# Fitting a minibinder to Suppressor of fused

How does a small protein hold on to a surface where greasy and charged side chains lie next to each other? That was the problem posed by this site on the Suppressor of fused domain protein from an unclassified Hahella. A target helix presented leucine, valine and isoleucine among arginines and acids, with a histidine-bearing turn nearby. Covering the hydrocarbon meant also accommodating polar groups that are costly to strip of water.

The target sequence: MLGDDERRLVNDIRRTVILHDYISHWGQPISRTLCSNKKSQVDVEVYEFSSKEDGVYRLATIGISGQVLEGGGLANWEFLLSLPAEWEKEETSEVVNYLLDIMAYSLRPDVEVKVGNTIPETSLAPASWTTKAVLFDEPRGEPEEMSSFKVGHQVVDLIWLVPITEKERQLIKNSGIEEFDKWEAHSDNSLIDVKRMSIF

The starting binder, of 77 residues: MSDFDDFDDLDELEELLKKLRKKRKDNDDDLDELLIQFLEAVKKVADIDDVEIKYIGFEDILDFLEKRYGIGPFTRR

In silico complex, binder last:
Amino acid sequence: MLGDDERRLVNDIRRTVILHDYISHWGQPISRTLCSNKKSQVDVEVYEFSSKEDGVYRLATIGISGQVLEGGGLANWEFLLSLPAEWEKEETSEVVNYLLDIMAYSLRPDVEVKVGNTIPETSLAPASWTTKAVLFDEPRGEPEEMSSFKVGHQVVDLIWLVPITEKERQLIKNSGIEEFDKWEAHSDNSLIDVKRMSIF
Amino acid sequence: MSDFDDFDDLDELEELLKKLRKKRKDNDDDLDELLIQFLEAVKKVADIDDVEIKYIGFEDILDFLEKRYGIGPFTRR
């Protein structure tokens, strides 16, 4: 069992390892939101990366992976949320808070974080978004090596949070993610456009 | 501006990294692997001006290395 000081040390080391991987692909972060709470079991950071290179504003978590789940295993994921450049802000934003809400929900014992699973539409999503549900996906559009990486001996998955409409979520639940992929392949809309209409 | 002000500090970290890599062959300890990954990351970014993110917890890690492995003291700002 790690004591409190050793746990903090391990967390600091894990942060450096994960952040180095993000920086090697996305450059220096432009912002960091520390979500640590001494009364909370969740000790997570959200890093924001500039949209300057490719028009994509990225938010990624550090600190979900390595947490002990209620089943006794370790969480083996971090989240990526990708948005159009217009969402880039210099201060804590509505988007960061939504990402943290998704994380808190995803740590519940009745929620399985797995590619193809979804989160139902919620009023916690930004009010201006038409895409108020979420799909867990592989980080398509990012280099393949970003899909998973090693932190110590743990393999950590980078799970892309795809904002989707409730209509799209129902398609995925009823017909599988392959059917959603077929419609998406023929759509002109970008999946990061959070104000888009359903792709069908 | 750098986290390491002294060429000797980098040499000591290099020697620790070599020791941990040699130990890895006999022992698959998770903390040792994390430290290897950490030291490899630090080597790649040692001269990058990375203010707030780079310094979070870094002094505590240096203190641990000094106590556990008998290296340093490291120059700090």

Every structure here was computed, and every verdict on binding was a prediction from the modeled interface, not a measurement.

At the start, the binder's second helix lay across the target helix and reached the turn at G152 and H153. A binder loop ran past target R15, R32 and Y47, and the third helix covered target L9. Each candidate was made from the incumbent, the best design so far, and compared with it. Mutations always refer to the binder.

## The loop and the second helix

Predicted binding with I53M held. The isoleucine had rested against target P29 and Y47, whereas the methionine found no lasting partner. That contact seemed dispensable, but with nothing gained, the starting design remained the incumbent.

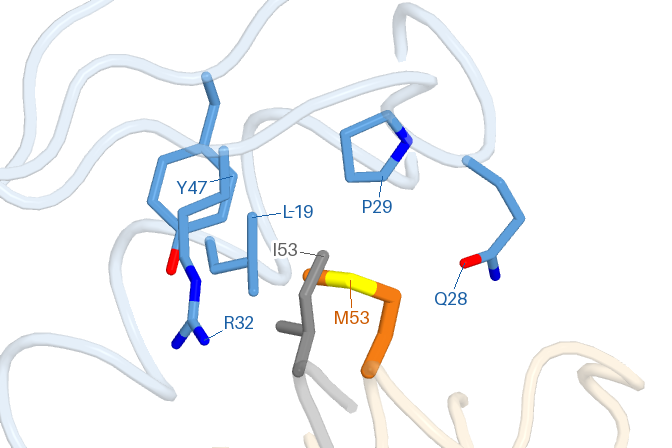
I53M near target L19, Q28, P29, R32 and Y47, with the old side chain in gray, the new one in orange and target residues in blue. Dashes in these pictures mark polar contacts in a single prediction; the text goes by what most predictions agree on, which may be fewer bonds.

After A41H, modeled binding was worse than the incumbent's. Alanine had sat against target H20 from the second helix, and with histidine there, the complex could not be placed reliably. A ring may simply have been too large for a space that suited a methyl group.

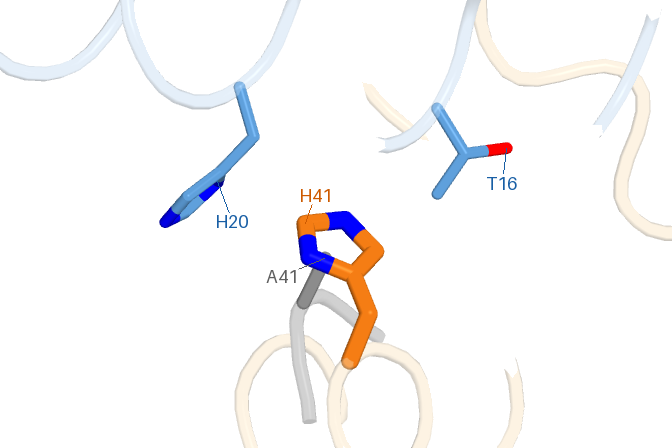
A41H beside target T16 and H20.

When E52D was introduced, what we saw was looser predicted binding. The loop glutamate had no persistent contact with the target, and the aspartate variant gave no trustworthy arrangement. The charge was the same and the side chain just one carbon shorter, so the contacts left this result unexplained.

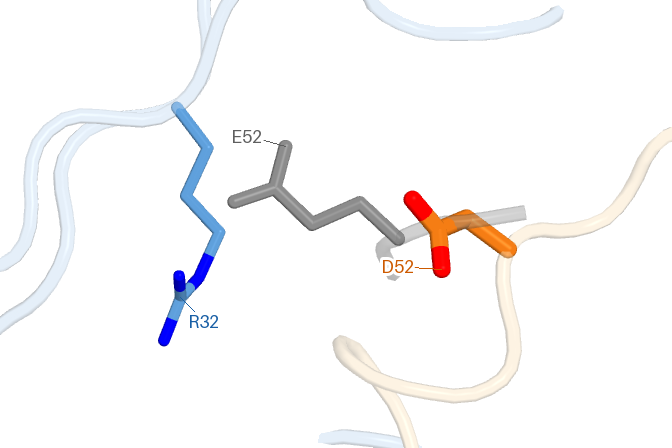
E52D near target R32, with the variant laid onto the earlier design's pose.

Introduced together, D28N/D50G/I56P/R68H were an improvement for predicted binding. N28 kept the aspartate's hydrogen bonds to target H153. Position 50 gave up a marginal contact with target Q28, and position 68 had no steady partner before or after. P56 stayed against target R15 and R32 and added a backbone hydrogen bond to R15.

Elsewhere, the backbone of binder E52 bonded to target Q28. Proline restricts the backbone and may have organized the loop, although no mutation could be credited alone. This candidate became the incumbent.

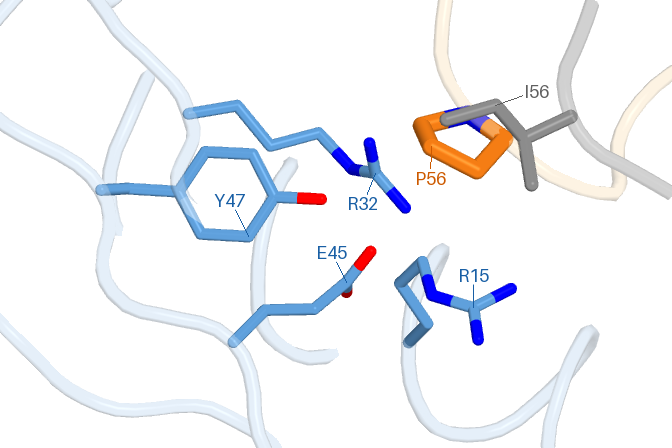
I56P among target R15, R32, E45 and Y47.

## The hydrophobic face and its borders

Scoring N28L/L34Y/V51Y/I53H suggested far poorer binding, and no dependable complex emerged. Leucine could not reproduce the side-chain hydrogen bonding of N28 to target H153. L34 had nestled among target I13, V151 and G152, and V51 against target I23, so both tyrosines brought bulk to occupied spaces. I53 had only grazed target H20. Crowding and lost hydrogen bonding were both plausible causes.

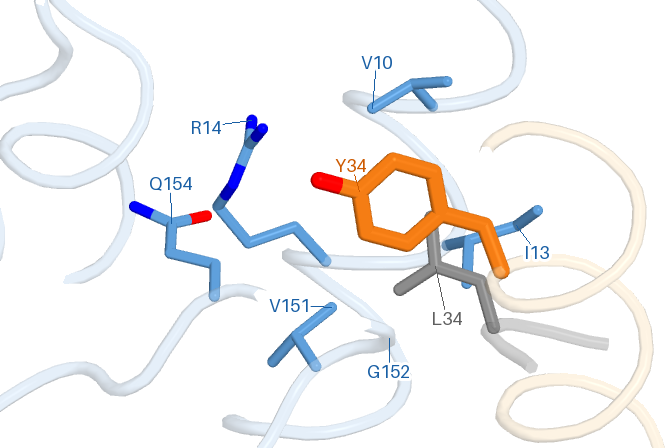
L34Y among target V10, I13, R14, V151, G152 and Q154.

Computed binding with I61V worsened. From the third helix, isoleucine had touched target D12 and I13; valine touched L9 and I13, and binder F38 also gained contact with I13. The contacts alone did not show an obvious loss, but one carbon fewer may have filled this hydrophobic spot less snugly.

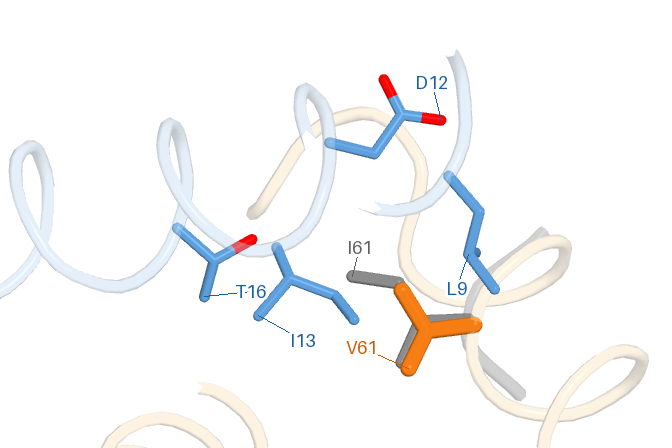
I61V beside target L9, D12, I13 and T16.

After A41N/P56D/G57K/D60Q, predicted binding was far worse than the incumbent's, and the binder had no well-defined placement. D60Q removed a negative charge near target D12, which might have been expected to help. But the candidate also enlarged the alanine against target H20, replaced the proline against R15 and R32, and put a lysine where glycine had skimmed D12 and R15, close to a like charge. Any benefit at position 60 was hidden.

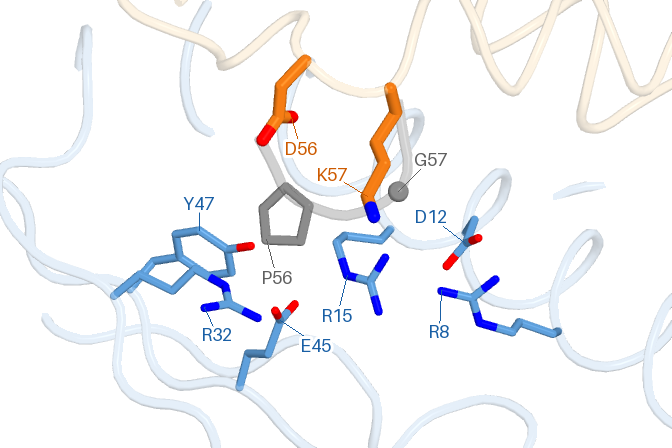
P56D/G57K near target R8, D12, R15, R32, E45 and Y47, with the variant laid onto the earlier design's pose.

With D30E/L34D/Q37E/F38M, what the model showed was looser binding and a shifted pose. E30 lost the aspartate's hydrogen bond to the backbone of target H153. D34 left the patch at target I13, V151 and G152 and bonded to H153 instead. E37 exchanged contacts with target V17, V151 and G152 for a salt bridge to K150, while M38 moved from target T16 into the patch that leucine had vacated.

The new polar bonds looked attractive, but they apparently did not repay the disruption of the second helix, where binder L35 and A41 also lost their contacts.

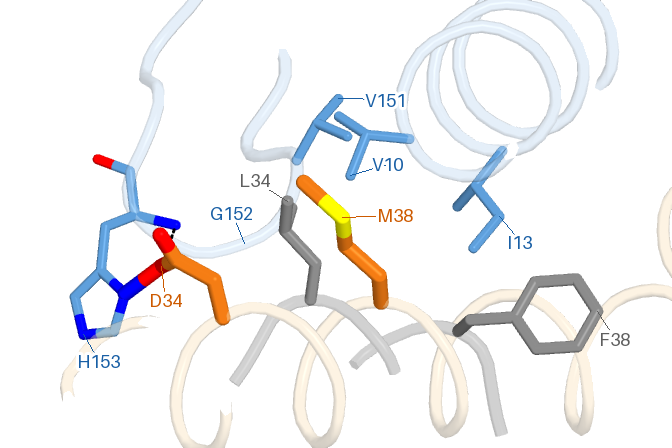
L34D/F38M near target V10, I13, V151, G152 and H153, with the old binder laid onto the new pose.

## The loop along the target helix

Introduced into the incumbent, Y55S was a gain for predicted binding. Tyrosine had spread over target T16, L19 and H20 and hydrogen-bonded to H20. Serine made just a hydrogen bond to T16. Why would less contact help? Perhaps the large ring had kept the loop from settling, and a compact residue let it fit. S55 was carried forward.

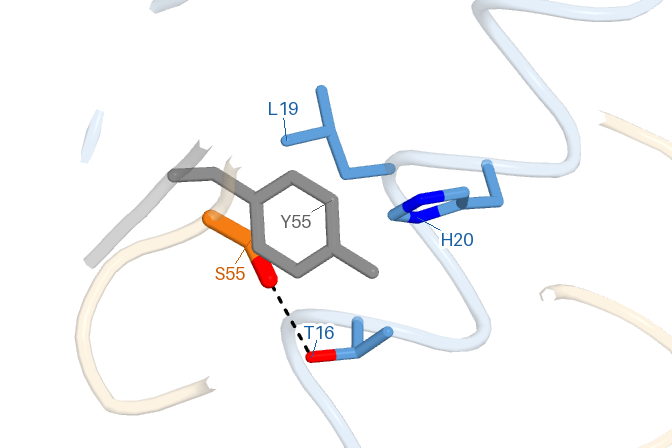
Y55S beside target T16, L19 and H20.

Scoring K22E/I53M/K54N/S55P suggested better binding to the target. Position 22, in the first helix, had no stable contact either way, and position 54 lost a glancing one with target L19. M53 reached target P29 and Y47, where the isoleucine had by then only brushed H20. P55 traded serine's hydrogen bond for contact with target R15, T16 and L19.

That hydrogen bond was evidently not essential, and proline fitted the idea of a compact residue here. I53M, neutral on its own earlier, could not be singled out as the cause. All four mutations entered the incumbent.

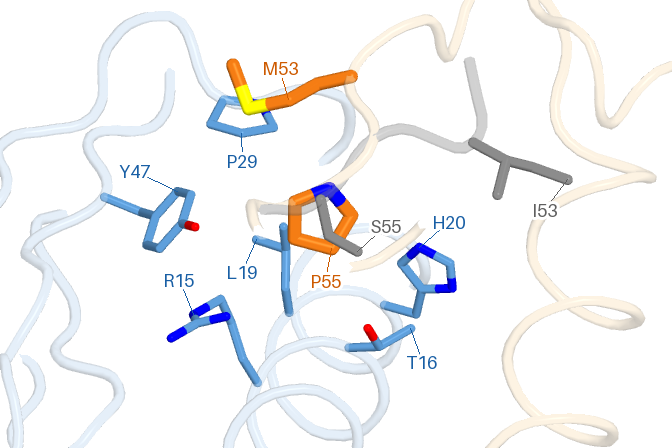
S55P and I53M with target R15, T16, L19, H20, P29 and Y47.

Predicted binding with D29E/K44R/M53F/F58I worsened sharply. Position 29 lost a faint contact with target H153. R44 lay against target H20 instead of hydrogen-bonding to S24 as lysine had. F53 left target P29 and Y47 for T16, L19, H20 and I23, and I58 lost the phenylalanine's contact with T16. Binder P55 also lost touch with target L19, so the new ring may have displaced its neighbors, though the other mutations could have contributed.

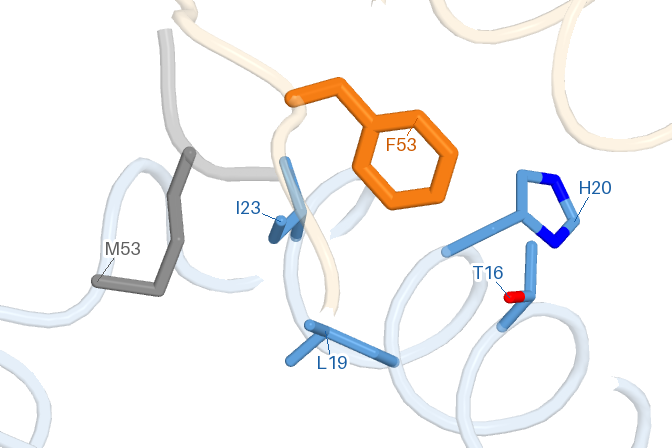
M53F against target T16, L19, H20 and I23, with the old binder laid onto the new pose.

## The helical contacts and the loop's junction with the third helix

After L34G/A41D/P56K/F64Y, modeled binding fell far below the incumbent's, with no credible docking arrangement. Glycine removed the side chain that had touched target V10, I13, V151 and G152. Aspartate put a charge in the alanine's place against target H20. Lysine brought positive charge toward target R15 and R32, and tyrosine added a hydroxyl to the ring covering L9. Each was a possible liability, and their effects could not be separated.

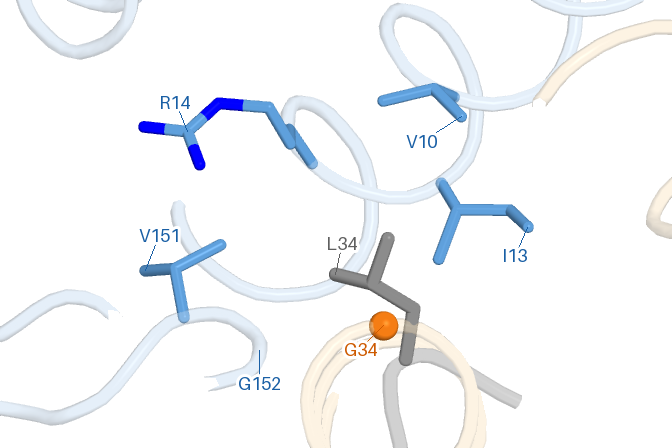
L34G near target V10, I13, R14, V151 and G152, with the variant laid onto the earlier design's pose.

When K44F was introduced, we saw much looser predicted binding. Lysine had hydrogen-bonded to target S24 from the second helix. Phenylalanine touched H20 and S24 but could not make that bond, and the pose shifted. The arginine variant had also lost the bond and leaned on H20, suggesting that this polar edge suited a slender hydrogen-bond donor better than a broad group.

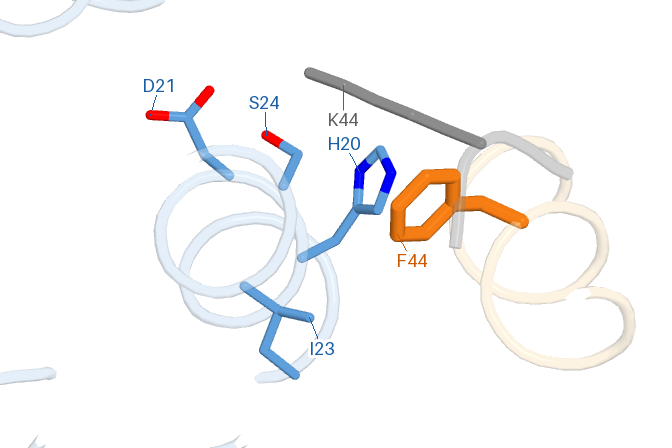
K44F beside target H20, D21, I23 and S24.

F58L was a neutral change for predicted binding. Leucine, in the third helix, gave up the ring's contact with target T16. As the pose shifted, binder L34 gained target R14 and V17 while losing V10. The aromatic contact seemed replaceable, but the incumbent kept F58.

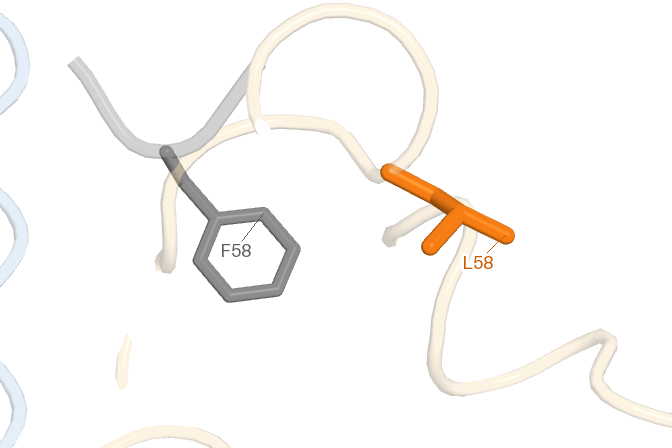
F58L, with the old binder laid onto the new pose and no target residue close enough to draw.

Scoring P56A suggested far poorer binding, and the model could no longer place the binder with confidence. Proline had touched target R15, R32 and E45, with a backbone hydrogen bond to R15. Alanine offered less surface and more backbone freedom. Since the starting isoleucine had also supported a complex, both hydrophobic bulk and conformational restraint may have mattered. This single mutation showed that losing the proline was enough to do large damage.

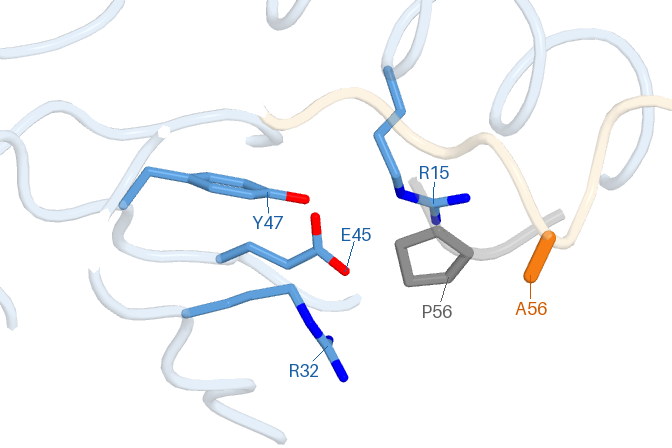
P56A near target R15, R32, E45 and Y47, with the variant laid onto the earlier design's pose.

Predicted binding with G57P improved. Glycine had made only fleeting contact with target D12 and R15, and proline had no steady partner at all. The pose shifted, with binder L34 gaining target R14 and V17 and losing V10 and G152. F58L had produced a similar exchange without benefit, so those contacts were an incomplete explanation. More likely, proline stiffened the entry to the third helix. G57P was kept.

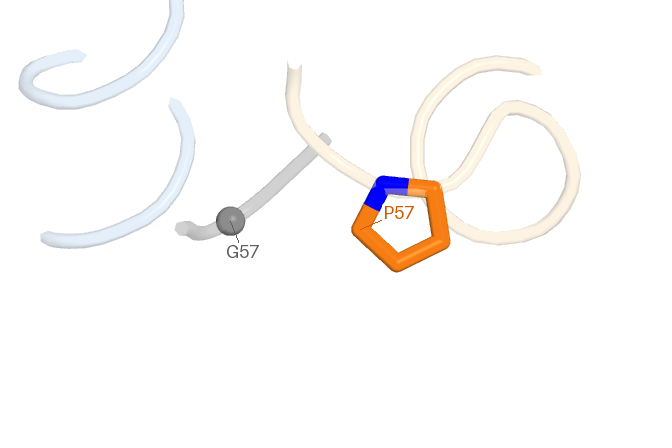
G57P, with the old binder laid onto the new pose and no target residue close enough to draw.

## The assembled interface

That last candidate was the best overall: MSDFDDFDDLDELEELLKKLREKRKDNNDDLDELLIQFLEAVKKVADIDGVEMNPPPFEDILDFLEKHYGIGPFTRR

It carried K22E/D28N/D50G/I53M/K54N/Y55P/I56P/G57P/R68H. Its predicted binding was far better than the starting design's, and its interface was modeled with confidence.

The loop had settled differently. M53 now lay on target T16, L19 and H20, the backbones of M53 and N54 bonded to target R15, and P56 touched target L9 and D12. Binder K67 and H68 made polar bonds with target E6, while K44 no longer had a steady partner.

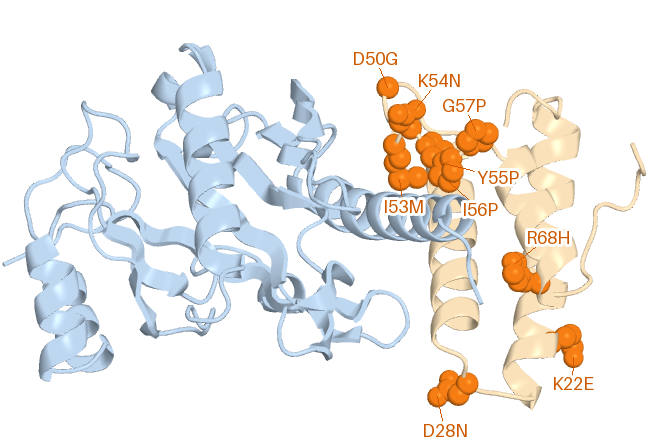
The whole final complex, with the target in pale blue, the binder in pale orange and side chains that differ from the start as orange spheres.

## What this target wanted

The predictions favored a hydrophobic center, with binder L34, F38, I61 and F64 covering target L9, V10, I13, V17 and V151. Around it, binder N28, D30 and Q37 supplied hydrogen bonds to the target's K150 to H153 segment, and K67 and H68 met its E6. Many of these positions were changed only in groups or not at all, so their individual worth remained uncertain.

Single mutations gave firmer guidance. The predictions favored alanine over histidine at 41, lysine over phenylalanine at 44, glutamate over aspartate at 52 and isoleucine over valine at 61. In the loop, they favored a compact residue at 55 and proline at 56 and 57. They argued against adding bulk beside target H20, stripping the hydrophobic side chain from position 34 and loosening the loop, even where a substitution offered new contacts.